# Substitutions in a nanobody against Gar1

The target is the H/ACA RNA-protein complex protein Gar1 from a Candidatus Helarchaeota archaeon.

Target sequence: MRRINKVLHVSNQKHLIVRVAPNQINVLKIGQTVVTENLTKLGRIFDIFGPVNHPFVSIKLNPDIMGAENLVGEMIYSFEEKKSKKRKRNS

Starting nanobody, numbered sequentially along the chain: QVQLQESGGGLVQAGGSLRLSCAASGSVSGINSMGWYRQAPGKLRELVAAINSDGETMYADSVKGRFTISRDNAKNTVYLQMNSLKAEDTAVYYCNARKLRGVTSDAYWGQGTQVTVSS

Predicted structure:
Amino acid sequence: MRRINKVLHVSNQKHLIVRVAPNQINVLKIGQTVVTENLTKLGRIFDIFGPVNHPFVSIKLNPDIMGAENLVGEMIYSFEEKKSKKRKRNS
Amino acid sequence: QVQLQESGGGLVQAGGSLRLSCAASGSVSGINSMGWYRQAPGKLRELVAAINSDGETMYADSVKGRFTISRDNAKNTVYLQMNSLKAEDTAVYYCNARKLRGVTSDAYWGQGTQVTVSS
């Protein structure tokens, strides 16, 4: 797992918005699973955006996440699951 | 109230192993996760490993493959098996337990146990 940063705010579209350092962009990837310190799966990195010297990350929350505003100021982490994309079954 | 008692710390040669234990007591119902943090002198405290009641685990990249967290739910005890220890693993290790509070959690901490890895 890798530390992202503390949640800055929650957008109108129910994304977590987080400031990140420019040197984190190379290791953070769209689609990575995001968790709390309690191993609560929150959602996935949706976008990496903003100025090159002041980048942001957005996390699209899973629909079952309630009370997202309580996450403001909480530290969040990214990690690759045992497989970052489930193998498609041809059937 | 949750009380956490760490044990198993000490001095060990580089390449050696230690096993940390942490027993939870008091109002232990509702503990959802247990884990280990560490803090070296002059550094911020960092999450090392965590395990939830379903047995899912998370490891810091710096310890993955060398450390193993496990949990005995009947005893409310968590263990950290630390293998292939390096000087950079020298720190105070804190046991942690968390009870869910909505999407966040309430955290409980032990007093810490010193691990020192000599070259």

All structures and binding changes here are computational predictions rather than experimental observations.

## Trial 1: N52F

Under N52F, the nanobody's predicted affinity dropped sharply. N52, in CDR2, had rested against the target's L39, whereas the phenylalanine variant could not be placed on the target with confidence. An aromatic ring seems a natural partner for leucine, but there may have been too little room for one.

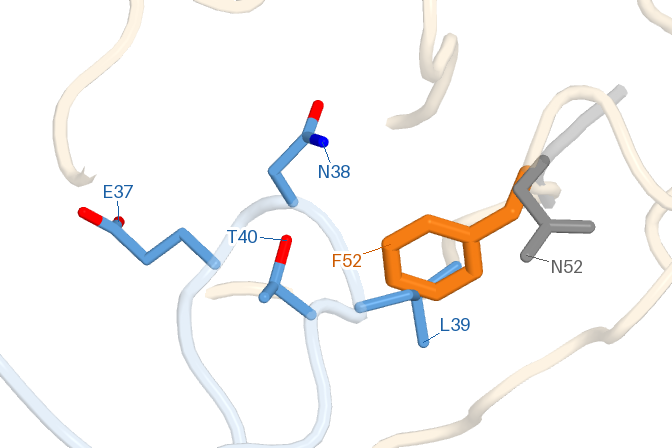
N52F laid onto the earlier design's pose near target E37, N38, L39 and T40, with the old side chain gray, the new one orange and target residues blue. Here and below, any dashes link polar atoms that lie close in one sampled model; the text goes by what most predictions agree on, which may be fewer bonds.

## Trial 2: E56F

Computationally, the binder carrying E56F bound more strongly than the running best, still the starting design. The CDR2 glutamate had formed a salt bridge with the target's K41. Phenylalanine gave that up and lay against L39, K41 and F79 instead. Exposed salt bridges often contribute little because water competes for both charges, so covering this largely nonpolar patch was probably the better trade. E56F was carried forward.

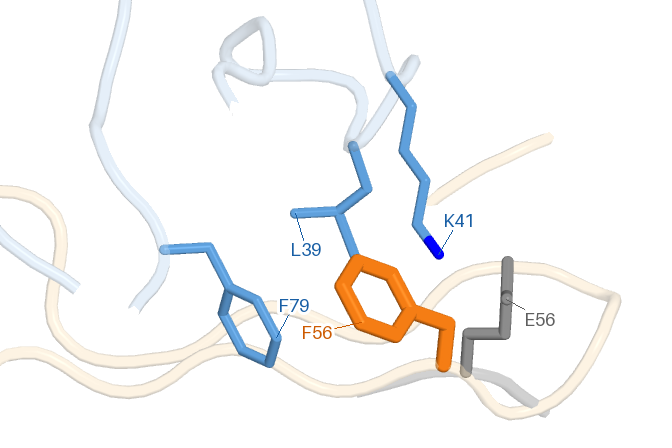
E56F with target L39, K41 and F79.

## Trial 3: M58L

After M58L, the binder was predicted to hold the target more tightly than the running best. Both side chains at this CDR2 position touched the target's M1, V35, L39 and F79, and the binder's D61 lost its packing against target R2, so the contacts alone did not explain the gain. Leucine is less flexible than methionine and may have paid less to settle into the same hydrophobic site. M58L joined E56F in the running best.

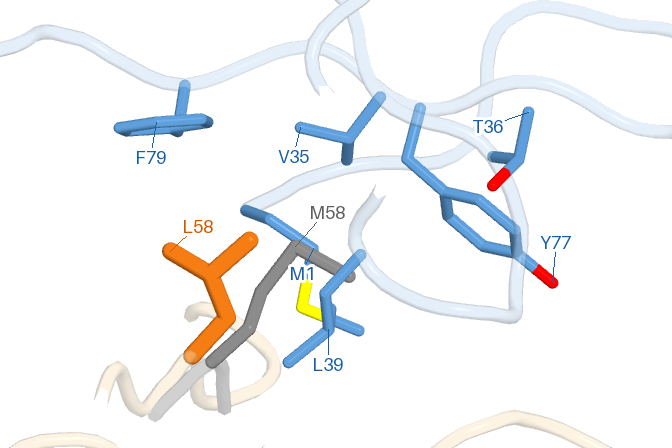
M58L among target M1, V35, T36, L39, Y77 and F79.

## Trial 4: L58R

L58R sent the modelled affinity steeply downward. Leucine had nestled among the target's M1, V35, L39 and F79, but with arginine no reliable complex emerged. Putting a long, charged side chain among nonpolar groups probably cost it hydration without enough in return. L58 stayed.

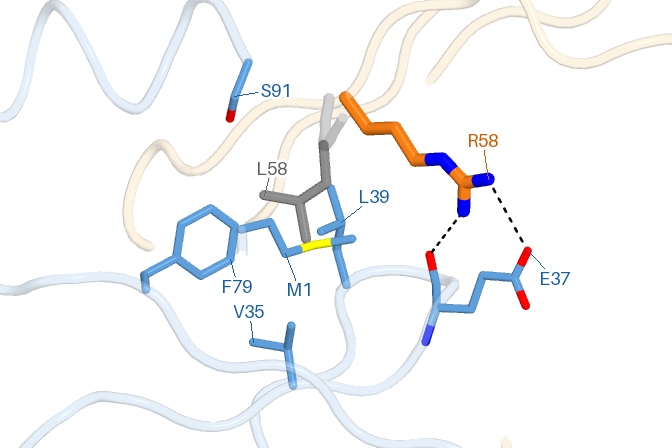
L58R with target M1, V35, E37, L39, F79 and S91.

## Trial 5: S33L+Y59R

In the calculations, S33L+Y59R bound far less favorably than the running best. S33, in CDR1, had hydrogen-bonded to the target's N38. Leucine touched N38 and L39 but could not make that bond, and the neighboring binder residue N32 lost its own bond to N38.

In CDR2, R59 preserved the tyrosine's backbone hydrogen bond with target M1, and binder D61 again packed against target R2. The visible damage was therefore around N38, although this pair alone could not show which substitution was responsible. Neither was kept.

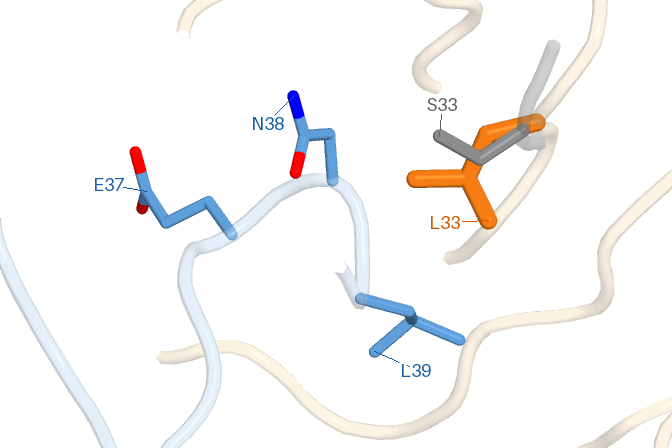
S33L beside target E37, N38 and L39.

## Trial 6: F56I+T104V

With F56I+T104V, the binder's expected grip was much looser than that of the running best. F56 had covered the target's L39, K41 and F79, while T104 in CDR3 had met N70 and E74. The variant had no dependable binding arrangement. Isoleucine may have lacked the ring's reach, and valine removed a hydroxyl next to polar target residues, but the two effects could not be separated. Both were discarded.

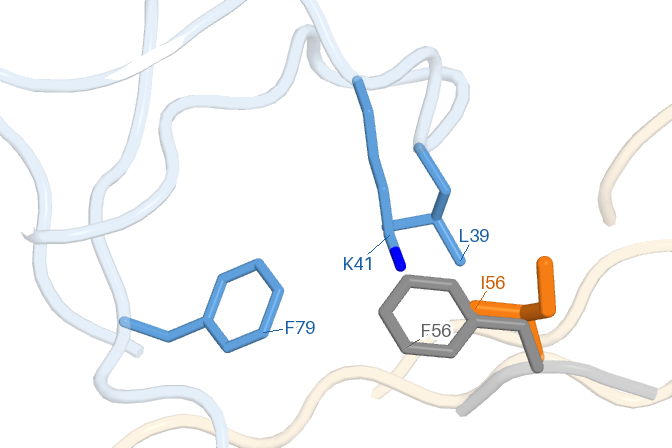
F56I laid onto the earlier design's pose near target L39, K41 and F79.

## Trial 7: L58A

Under L58A, computed affinity fell. Alanine still touched the target's M1 and L39 but no longer reached V35 or F79. Binder D61 regained packing against target R2, which was not enough to compensate. A lone methyl group probably left the hydrophobic site underfilled, and leucine remained in the running best.

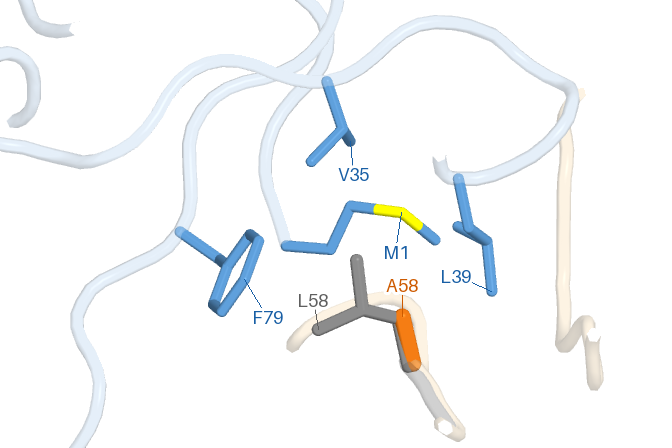
L58A with target M1, V35, L39 and F79.

## Trial 8: V103L

The binder carrying V103L was predicted to bind comparably to the running best. In CDR3, valine had touched the target's L71, and the longer leucine reached I65 as well. Meanwhile, binder T104 lost contact with target N70. The site evidently had room for a larger aliphatic group, though the gain and loss may have cancelled. V103 was retained.

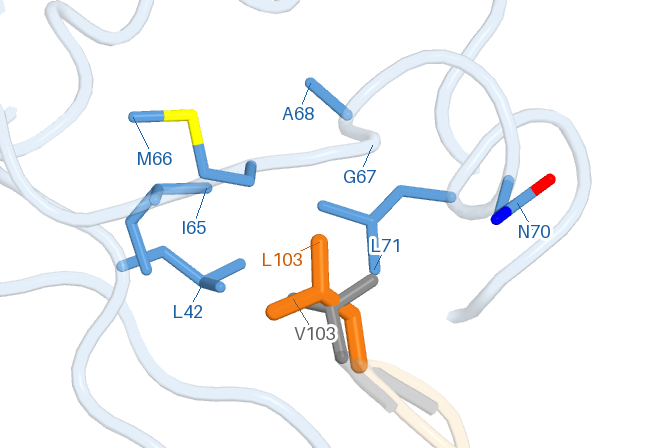
V103L near target L42, I65, M66, G67, N70 and L71.

## Trial 9: S33L

After S33L alone, the binder held on far more loosely than the running best in the model. Serine had both touched and hydrogen-bonded to the target's N38, while the leucine variant could not be confidently docked. S33L was thus sufficient for a loss like that in trial 5, without Y59R. Crowding against the target's N38 loop was a plausible cause, and serine stayed.

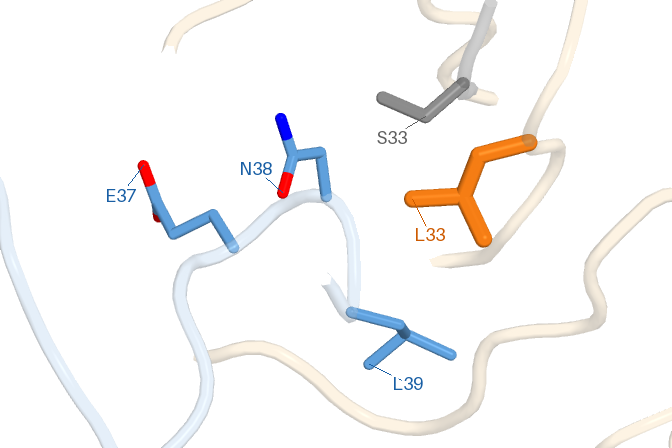
S33L with target E37, N38 and L39.

## Trial 10: L100V

L100V left the predicted affinity essentially where it was. This CDR3 leucine had leaned on the target's N38, which the shorter valine only grazed. Since so little followed from thinning the contact, it probably contributed little to begin with. The running best kept L100.

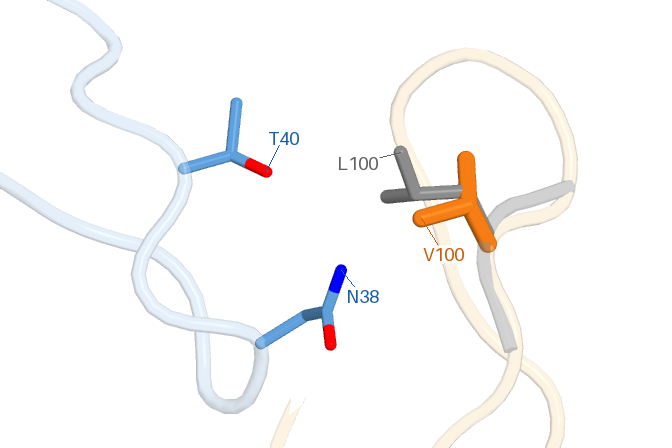
L100V near target N38 and T40.

## Trial 11: L100D+S105R

Computationally, L100D+S105R compared very unfavorably with the running best. Both original CDR3 residues had contacted the target's N38. D100 only brushed N38 and T40, while R105 left N38 to form a salt bridge with target E74.

Elsewhere, binder N32 and S33 both lost their hydrogen bonds to N38, and T104 came away from target N70. The new charge pair apparently could not make up for this wider disturbance. Neither substitution could be blamed individually, and neither was adopted.

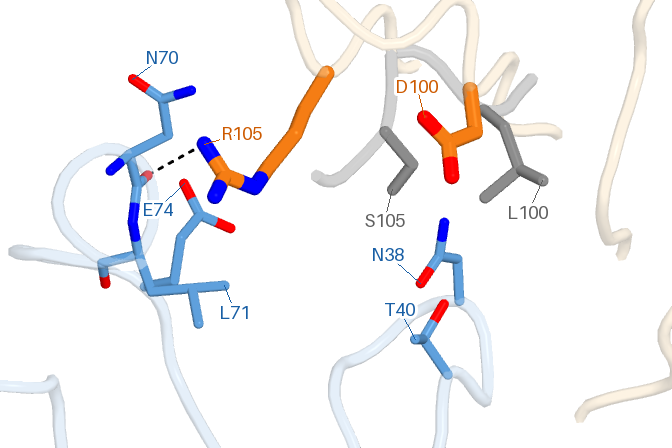
L100D+S105R with target N38, T40, N70, L71 and E74.

## Trial 12: S105I

With S105I, the binder was expected to hold the target much less tightly than the running best. Serine had fitted against the target's N38, and isoleucine produced no trustworthy pose. A bulky, branched, nonpolar group probably suited this polar spot poorly. That would also fit the loss with arginine here in trial 11, if size was the shared problem. S105 remained.

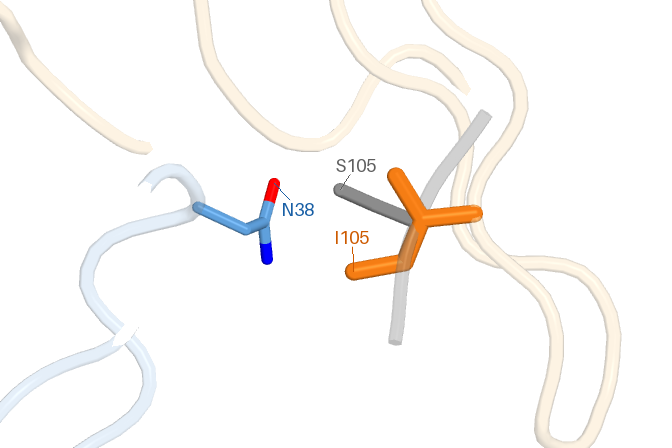
S105I laid onto the earlier design's pose beside target N38.

## Trial 13: F56V

Under F56V, modelled affinity declined a long way. Where phenylalanine had spanned the target's L39, K41 and F79, valine made only a glancing contact with L39. Binder L58 also lost touch with target V35. Together with the isoleucine variant in trial 6, this suggested that hydrophobicity was not enough and that the ring's reach and broad face mattered. F56 was kept.

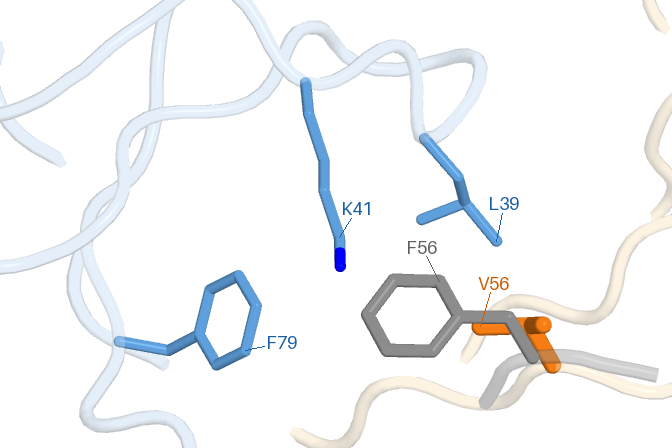
F56V with target L39, K41 and F79.

## Trial 14: S33R

The binder carrying S33R bound much worse than the running best in the prediction. Serine's close, hydrogen-bonded contact with the target's N38 gave way to a complex too uncertain to interpret. Arginine can donate hydrogen bonds, and the target's acidic E37 was nearby, but its size probably outweighed either attraction. The substitution was dropped.

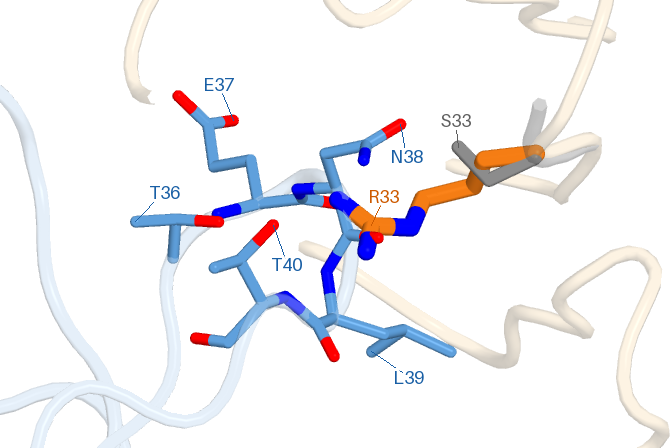
S33R laid onto the earlier design's pose near target T36, E37, N38, L39 and T40.

## Trial 15: S33F

After S33F, the predicted hold on the target was far weaker than that of the running best. Again, serine's fit against the target's N38 was replaced by no credible pose. Aliphatic, charged and aromatic replacements had now all fared badly, and all were much larger than serine, which pointed to a shortage of space. S33 stayed.

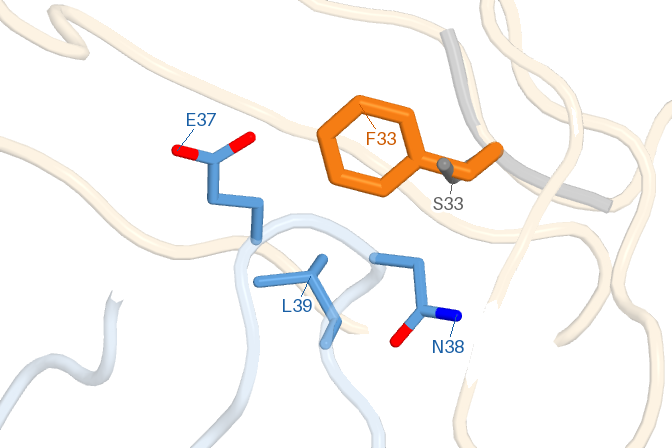
S33F beside target E37, N38 and L39.

## Trial 16: Y59A+V103I

Under Y59A+V103I, the computed affinity rose. A59 kept the backbone hydrogen bond with the target's M1, which needs no tyrosine ring. I103 extended valine's contact with target L71 to L42 and I65, and binder D61 regained packing against target R2.

There were losses too: binder S33 no longer hydrogen-bonded to target N38, L100 left N38, and L58 left V35. That the design improved anyway supported the idea that serine's small size mattered more than its bond. Fuller hydrophobic packing by I103 was a plausible source of the gain, but neither substitution was tried alone. Both entered the running best.

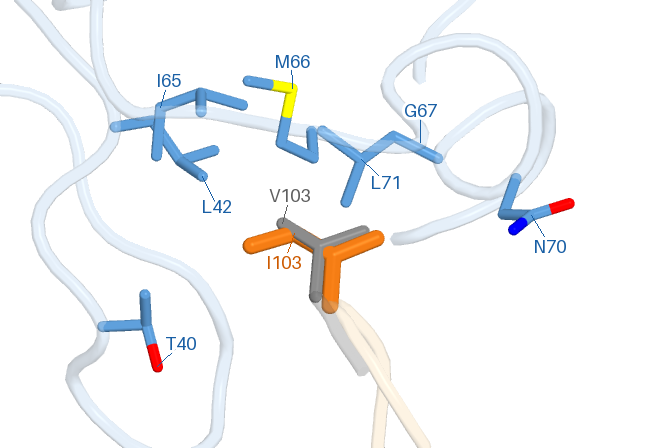
V103I near target T40, L42, I65, M66, G67, N70 and L71.

## Trial 17: N52F

Computationally, N52F on this updated binder was far inferior to the running best. Asparagine had still been resting on the target's L39, and phenylalanine once more left the placement unresolved. Seeing the result of trial 1 in a second background strengthened the inference that a ring did not fit here. N52 was retained.

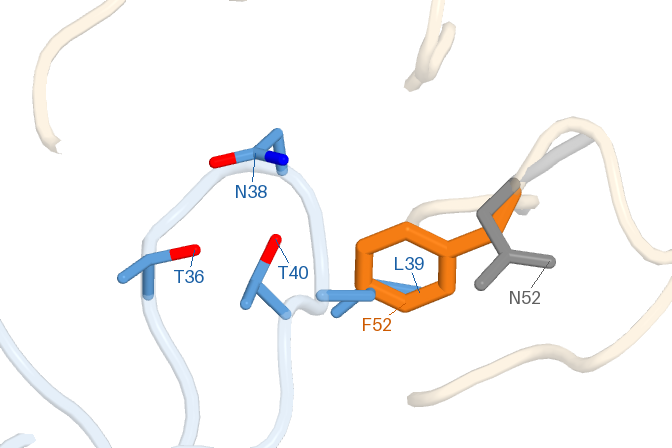
N52F laid onto the earlier design's pose near target T36, N38, L39 and T40.

## Trial 18: L58V

After L58V, the binder was predicted to hold on more loosely than the running best. Valine touched the same target residues as leucine, M1, L39 and F79. Binder N32 and L100 even gained packing against target N38, and S33 recovered its hydrogen bond, so the contacts did not account for the decline. As with alanine, a shorter side chain may have filled the site less well. L58 stayed.

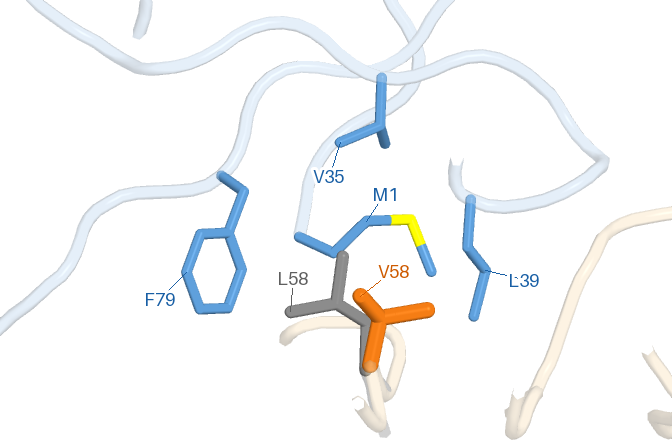
L58V with target M1, V35, L39 and F79.

## The best design and what the predictions favor

The best design came from trial 16 and carried E56F+M58L+Y59A+V103I. It had a confidently modelled interface and was predicted to bind far better than the starting nanobody.

Final sequence: QVQLQESGGGLVQAGGSLRLSCAASGSVSGINSMGWYRQAPGKLRELVAAINSDGFTLAADSVKGRFTISRDNAKNTVYLQMNSLKAEDTAVYYCNARKLRGITSDAYWGQGTQVTVSS

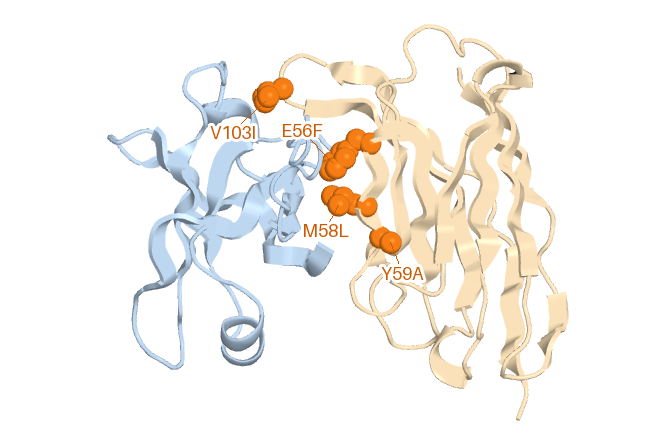
The whole final complex, with the target pale blue, the binder pale orange and the side chains that differ from the start as orange spheres.

The predictions favored well-fitted hydrophobic side chains on the target's nonpolar patches. At binder position 56, that meant phenylalanine across L39, K41 and F79. At 58, it meant leucine against M1, L39 and F79, ahead of methionine, valine, alanine and especially arginine. Isoleucine at 103 reached the target's L42, I65 and L71, although its benefit was seen only together with Y59A. Position 59 bonded through its backbone and could be as small as alanine.

Around the target's N38 and L39, the predictions favored small polar residues: serine at binder positions 33 and 105, and asparagine at 52. Binder N32 also hydrogen-bonded to N38, while position 100 tolerated either leucine or valine.

Other binder contacts appeared in both the starting and final designs but were never substituted, so their value was untested. Y37 hydrogen-bonded to target E37 and R98 formed a salt bridge with it, D61 engaged M1 and R2, L47 lay against M1 and Y77, and A50 touched L39. T104, against target N70 and E74, was changed only as part of a pair.

The predictions argued against adding bulk at 33, 52 or 105, shortening the side chains at 56 or 58, placing a charge at 58, and disturbing the contacts around the target's N38 in exchange for a salt bridge.